# Substitutions in a minibinder against a bacterial DUF2442 domain-containing protein

The binding site on this bacterial DUF2442 domain-containing protein poses a mixed chemical problem. Hydrophobic side chains lie among acidic groups, basic groups and loop backbone, so a binder must cover nonpolar surface while compensating the polar groups it shields from water.

Target sequence: MTHPIYKILSIKIIAPYTLELMFDDNTVKKIDFRNILHGEMFTPLKDLKLFNQVKIDPEVFTIVWPNGADFDPALLHDWEKHEKELVERLTLKDSIT

Starting minibinder, 63 residues: QILNPKAQKELAKKIMKARGATLEQKFEALRIFREHLQDGNEEMPAEAFRAWFNAQVSRVMAQ

Computed backbone of the complex, before any changes:
Amino acid sequence: MTHPIYKILSIKIIAPYTLELMFDDNTVKKIDFRNILHGEMFTPLKDLKLFNQVKIDPEVFTIVWPNGADFDPALLHDWEKHEKELVERLTLKDSIT
Amino acid sequence: QILNPKAQKELAKKIMKARGATLEQKFEALRIFREHLQDGNEEMPAEAFRAWFNAQVSRVMAQ
């Protein structure tokens, strides 16, 4: 069993809802989170003040928000492979509003 | 005592720390935890969550 393990080492807020992430393999990703702010855990992050409180969890090296929302670093590292499925999944959770 | 997702995650982290999970094991256990929330388990009694998540950690550590 081997899964990629990536550690997020730094975060820069480079635009509203857009983060630049640096990983321990020297990859840098710029991710716009606007399209995934759906569902019970992520809808509150539409509040930019809350979104901007993102930090690195020092125990698992992923990004985390004050309400406990987080992401698997591997998902963020390969964002372009996962974004469509994640948006669909989180949009489905909004179906009850 | 019913745990919301934040409280479930904090308990999950305490369990993994107490069990001495490696970083790889923590990533796998947290992936299972995220799926559990996606399955609609956003409110769960603390004792039920503790028992369930400890079982998941045991499975992960046995691999």
């Amino acid at each position: 069993m081997t899964h990629p393990i990536y550690k997020i080492l730094s975060i820069k807020i480079i635009a509203p809802y857009t983060l630049e992430l640096m990983f321990d393999d020297n990859t840098v990703k710029k991710i716009d989170f606007r399209n995934i702010l759906h569902g019970e855990m992520f809808t509150p992050l539409k509040d930019l003040k809350l979104f901007n409180q993102v930090k690195i969890d020092p125990e698992v090296f992923t990004i985390v928000w004050p309400n406990g929302a987080d992401f698997d670093p591997a998902l963020l590292h390969d964002w372009e492979k996962h974004e469509k499925e994640l948006v669909e999944r989180l949009t489905l959770k909004d179906s009850i509003t | 005592q019913i745990l919301n997702p934040k409280a479930q995650k904090e308990l999950a982290k305490k369990i993994m720390k107490a069990r001495g999970a490696t970083l790889e094991q923590k990533f796998e256990a947290l992936r299972i935890f995220r799926e559990h929330l996606q399955d609609g388990n956003e409110e769960m009694p603390a004792e039920a969550f503790r028992a369930w998540f400890n079982a998941q950690v045991s499975r992960v550590m046995a691999q």

All structures and effects on binding described here are computed, and none has been tested by experiment. Each trial modifies the template, meaning the best design so far, and is compared with it.

## 1. Binder positions 28 and 38

With glutamine in place of Glu28 and leucine in place of Gln38, both in helix 2, predicted binding is much stronger. Gln38 rests against target Arg89 and forms a backbone hydrogen bond to Lys93, whereas leucine packs against the target's helical Leu86, Arg89 and Leu90. Position 28 has no stable contact in either form, and helix 1 gains contacts with target Glu40, Glu59 and Gly68. Hydrophobic burial plausibly contributes, although neither substitution is tested alone. Both enter the template.

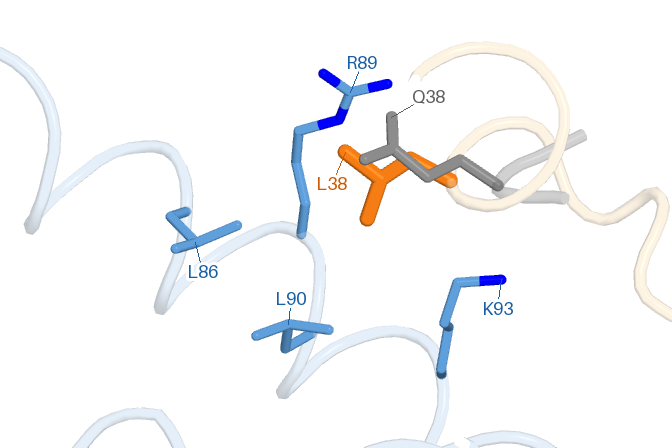
Leucine (orange, new) in place of Gln38 (gray, old), with target Leu86, Arg89, Leu90 and Lys93 (blue). These views use one predicted model apiece and draw its polar contacts as dashes; the text counts only contacts that most of the models share.

## 2. Binder position 35

Lysine in place of Glu35 ranks far lower. The glutamate forms a salt bridge with target Arg89, while the lysine lies against target Glu59 and Val60 in a different pose. The charge reversal probably destabilizes the original arrangement.

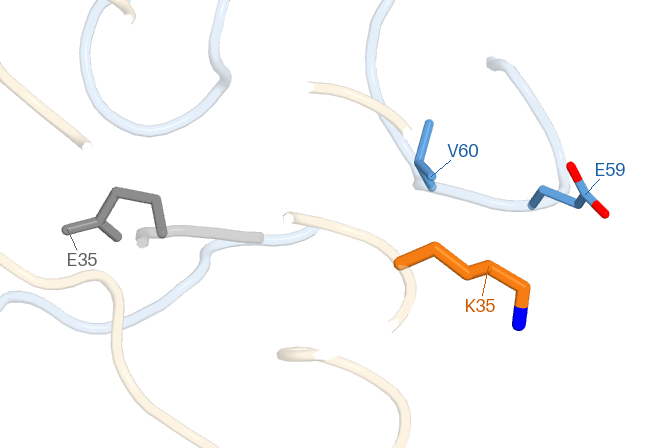
Lysine in place of Glu35, with target Glu59 and Val60 and the old binder superposed on the new pose.

## 3. Binder position 31

Predicted affinity is much lower with tryptophan in place of Arg31. The arginine touches target His3, hydrogen-bonds to the Pro4 backbone and pairs with Asp72. The variant cannot be placed reliably on the target, so its contacts are unknown, but losing the charge pair is a likely cost.

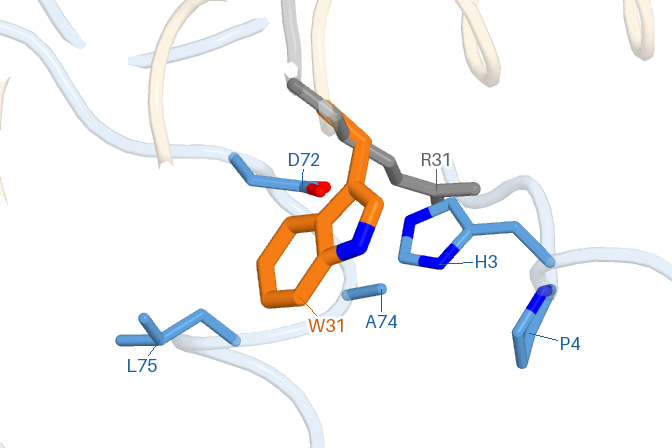
Tryptophan in place of Arg31, with target His3, Pro4 and Asp72.

## 4. Binder positions 26 and 30

A design with isoleucine in place of Lys26 and histidine in place of Leu30 is predicted to bind more weakly. Both original side chains pack against target Val60; histidine keeps that contact, but isoleucine only grazes it. Thinner, more polar coverage of the valine may be responsible, though the two effects cannot be separated.

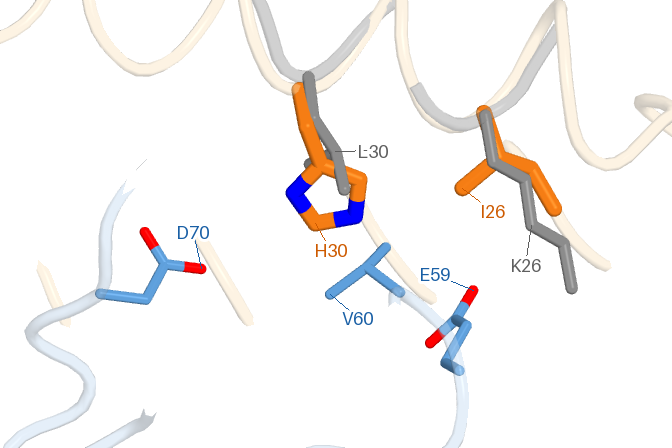
Isoleucine in place of Lys26 and histidine in place of Leu30, with target Glu59, Val60 and Asp70.

## 5. Binder position 27

Glutamine in place of Phe27 ranks higher and joins the template. The phenyl ring lies against target Ile5, Val60 and Pro73. Glutamine keeps the Pro73 contact and hydrogen-bonds to the backbone of target Tyr6 and Val60. Its amide apparently satisfies loop backbone groups that a hydrocarbon ring can only cover.

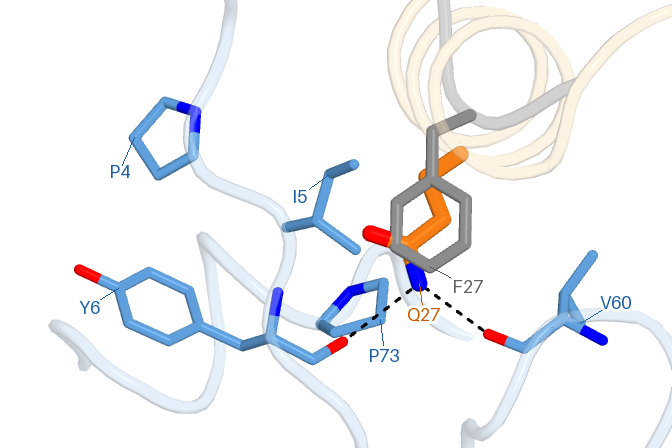
Glutamine in place of Phe27, with target Ile5, Tyr6, Val60 and Pro73.

## 6. Binder position 13

Phenylalanine in place of Lys13, in helix 1, makes predicted binding much weaker. The lysine has no persistent contact in this template, and the ring reaches target Val60, so these contacts do not explain the loss. Earlier models pair Lys13 with target Asp57 and Glu59, suggesting that its charge matters.

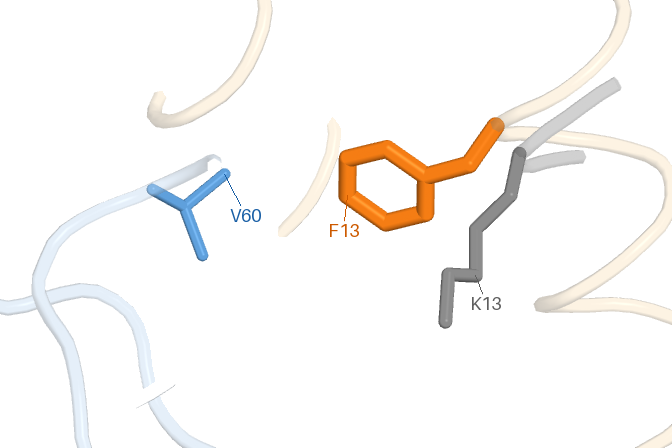
Phenylalanine in place of Lys13, with target Val60.

## 7. Binder position 33

Serine in place of Phe33 lowers predicted affinity. Neither residue holds a steady contact with the target. Other contacts shift in both directions, including a loss of packing between binder Leu38 and target Leu90. The ring may support the binder's own fold and thereby position helix 2.

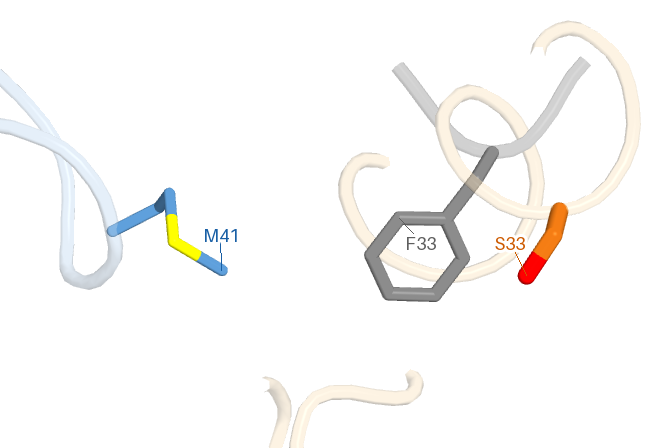
Serine in place of Phe33, with target Met41.

## 8. Binder positions 4 and 27

With glutamate in place of Asn4 and tyrosine in place of Gln27, the design ranks lower. Loop position 4 loses a marginal contact with target Glu40. Tyrosine retains the backbone hydrogen bonds and packs against target Ile5, Val60 and Pro73. Its bulk, or the added negative charge near Glu40, could be unfavorable, but the contacts do not settle the cause.

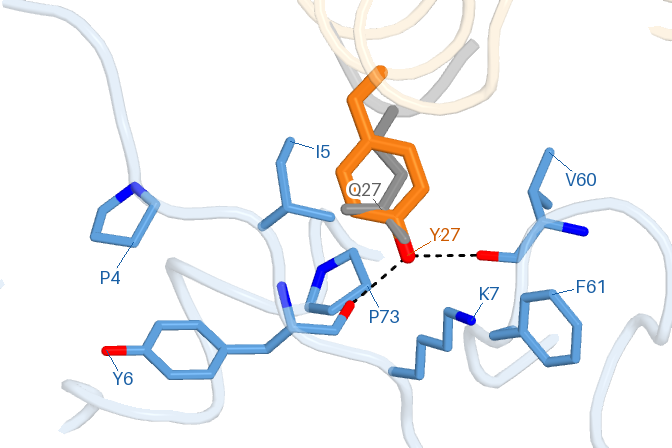
Tyrosine in place of Gln27, with target Ile5, Tyr6, Val60 and Pro73.

## 9. Binder positions 30 and 34

Lysine in place of both Leu30 and Arg34 gives much weaker predicted binding. Position 30 stays against target Val60, while position 34 keeps target Phe71 but leaves Asp72. Both lysines form salt bridges with target Asp70, which perhaps fail to repay the cost of burying charge beside the valine or of losing arginine's broad packing surface.

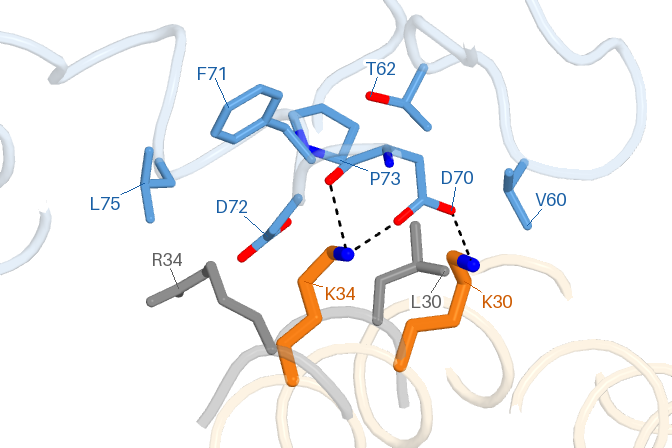
Lysine in place of Leu30 and Arg34, with target Val60, Asp70, Phe71 and Asp72.

## 10. Binder position 63

Tyrosine in place of Gln63 ranks far lower. This C-terminal position makes no lasting contact with the target before or after, so the interface offers no explanation.

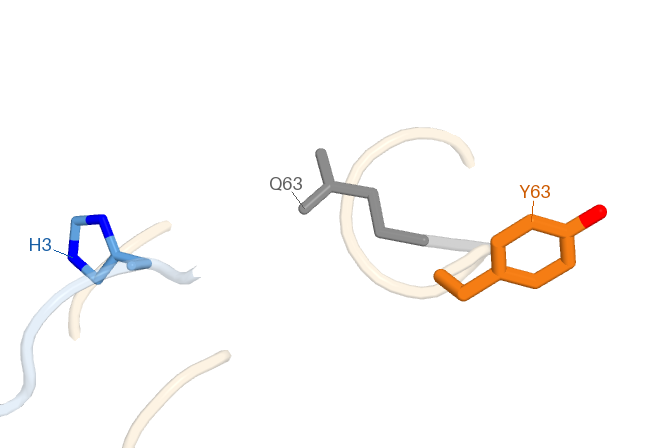
Tyrosine in place of Gln63, with target His3.

## 11. Binder position 24

Aspartate in place of Glu24 leaves predicted affinity essentially unchanged. Both acids rest against target Ile5, a contact that seems to tolerate the shorter chain. The template keeps glutamate.

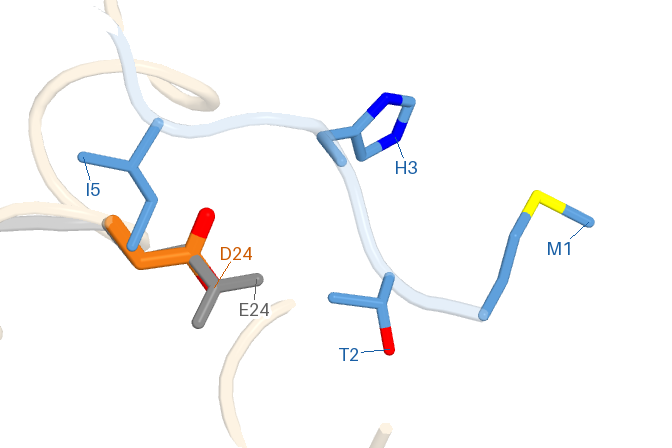
Aspartate in place of Glu24, with target His3 and Ile5.

## 12. Binder positions 27 and 34

The variant with isoleucine in place of Gln27 and tyrosine in place of Arg34 is predicted to bind much more weakly. Its pose is too uncertain to assign contacts. Isoleucine cannot supply glutamine's side-chain hydrogen bonds, and tyrosine removes a positive charge beside target Phe71 and Asp72, so either could contribute.

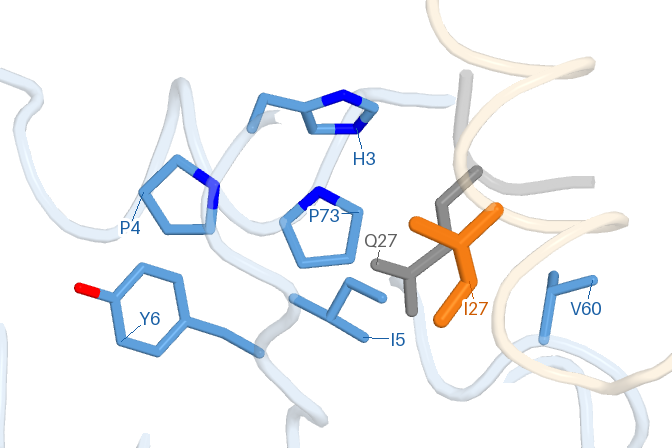
Isoleucine in place of Gln27, with target Ile5, Tyr6, Val60 and Pro73.

## 13. Binder position 31

With threonine in place of Arg31, predicted affinity is far lower. Arginine packs against target Asp72 in this template, and threonine hydrogen-bonds to it instead. Taken with the tryptophan result, this suggests that the acidic loop prefers a long, positively charged partner.

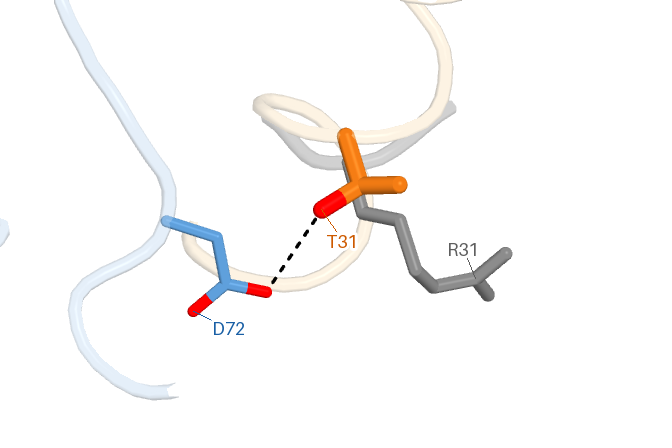
Threonine in place of Arg31, with target Asp72.

## 14. Binder position 43

Histidine in place of Glu43 yields a design predicted to bind more tightly, which becomes the template. The glutamate, in a binder loop, sits near the like charge of target Glu40, whereas histidine packs against that residue and hydrogen-bonds to it. Binder Glu42 also ceases to crowd Glu40, and Leu38 gains a backbone hydrogen bond to target Lys93. Exchanging repulsion for a polar contact probably explains the gain.

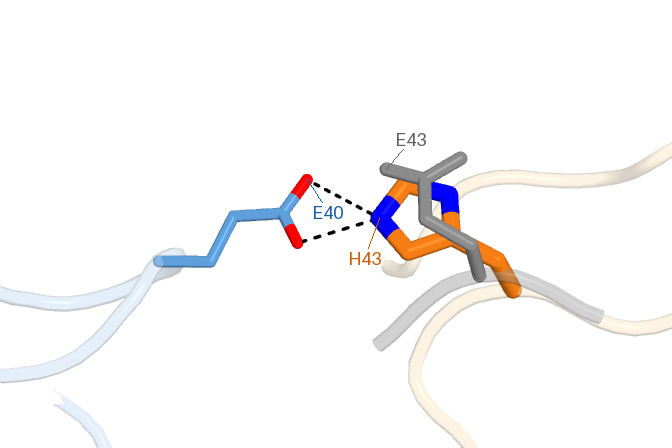
Histidine in place of Glu43, with target Glu40.

## 15. Binder positions 24 and 37

Combining aspartate in place of Glu24 with glutamate in place of Leu37 ranks far lower. Position 24 still touches target Ile5, and position 37 keeps its backbone hydrogen bond to target Lys93. Among other shifts, helix 1 loses contacts with target Gly68 and Glu59. Since aspartate alone is neutral in an earlier template, Glu37 is the likelier cause, perhaps acting indirectly.

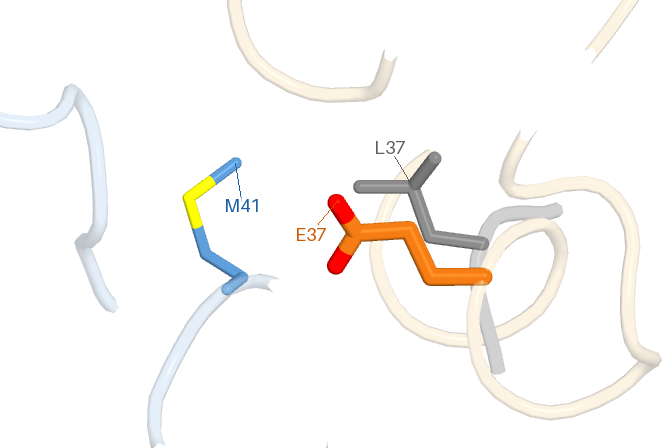
Glutamate in place of Leu37, with target Met41.

## 16. Binder position 27

Predicted binding is weaker with arginine in place of Gln27. Arginine preserves the backbone hydrogen bonds and the contact with target Pro73 but loses Ile5. Binder Leu23, Leu30 and Arg31 also lose target Lys7, Val60 and His3, respectively, suggesting that the longer, charged side chain disturbs neighboring packing.

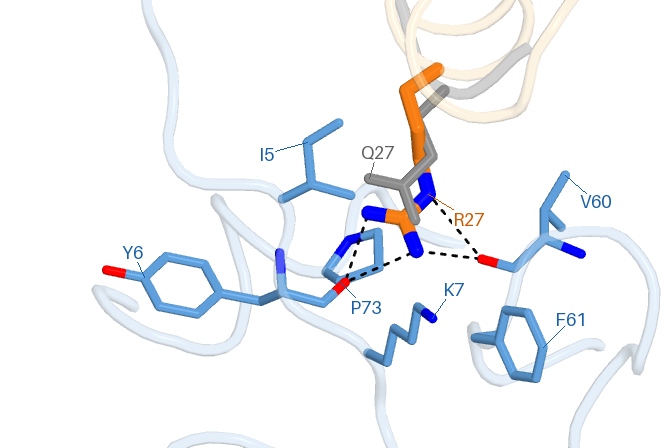
Arginine in place of Gln27, with target Ile5, Tyr6, Val60 and Pro73.

## 17. Binder position 26

Methionine in place of Lys26 ranks about the same, and the template retains lysine. Both pack against target Val60, which suggests that a long nonpolar stem matters more here than the terminal charge.

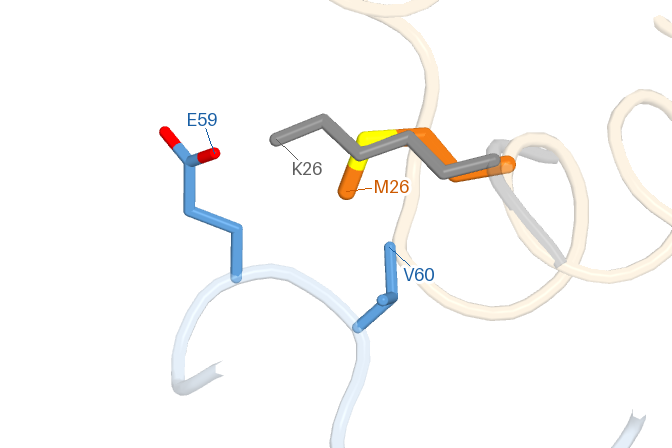
Methionine in place of Lys26, with target Glu59 and Val60.

## 18. Binder position 42

Tryptophan in place of Glu42 gives lower predicted affinity. This loop position exchanges a salt bridge with target Lys93 for packing against Glu40, while binder Gln27, Leu37 and Leu38 lose contacts with target Ile5, Lys93 and Leu86, respectively. The charge pair may help hold the binder against the target's helix.

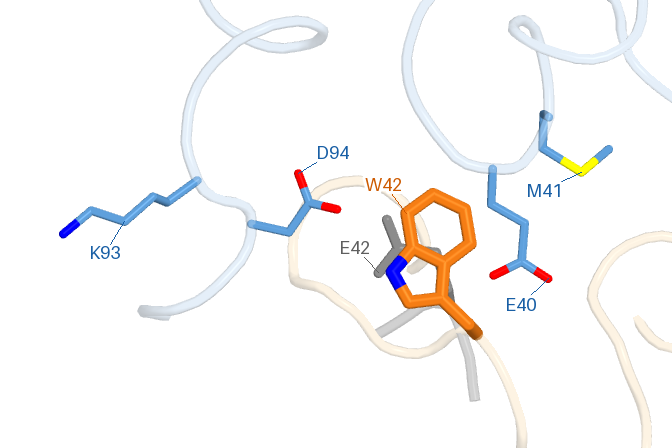
Tryptophan in place of Glu42, with target Glu40, Met41 and Lys93.

## The final design and the target's preferences

The best design is that of trial 14: QILNPKAQKELAKKIMKARGATLEQKQQALRIFREHLLDGNEHMPAEAFRAWFNAQVSRVMAQ

It carries Gln27, Gln28, Leu38 and His43, ranks far higher than the start and has a confidently modeled interface.

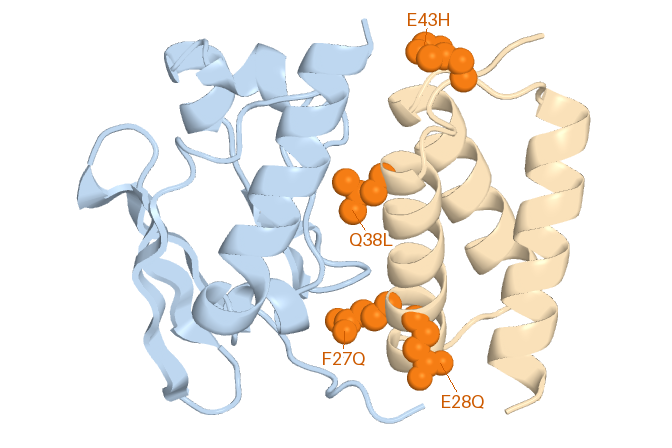
The final complex, with the target pale blue, the binder pale orange and side chains that differ from the start as orange spheres.

The predictions favor an interface carried by helix 2. Binder position 27 is best served by a modestly sized amide that bonds to the target's Tyr6 and Val60 backbone. Around it, Leu23, Leu30 and a long side chain at 26 cover target Val60, while Leu38, introduced together with Gln28, meets target Leu86 and Leu90.

The models also favor matched charges: binder Lys9, Lys13, Arg31 and Arg34 facing target Asp57, Glu59, Asp70 and Asp72, and binder Glu35 and Glu42 facing target Arg89 and Lys93. Position 43 suits a hydrogen-bonding partner for target Glu40 better than another acid. The predictions disfavor breaking these charge pairs, enlarging residue 27, or making Phe33 and probably Leu37 polar, even where the variant gains new contacts.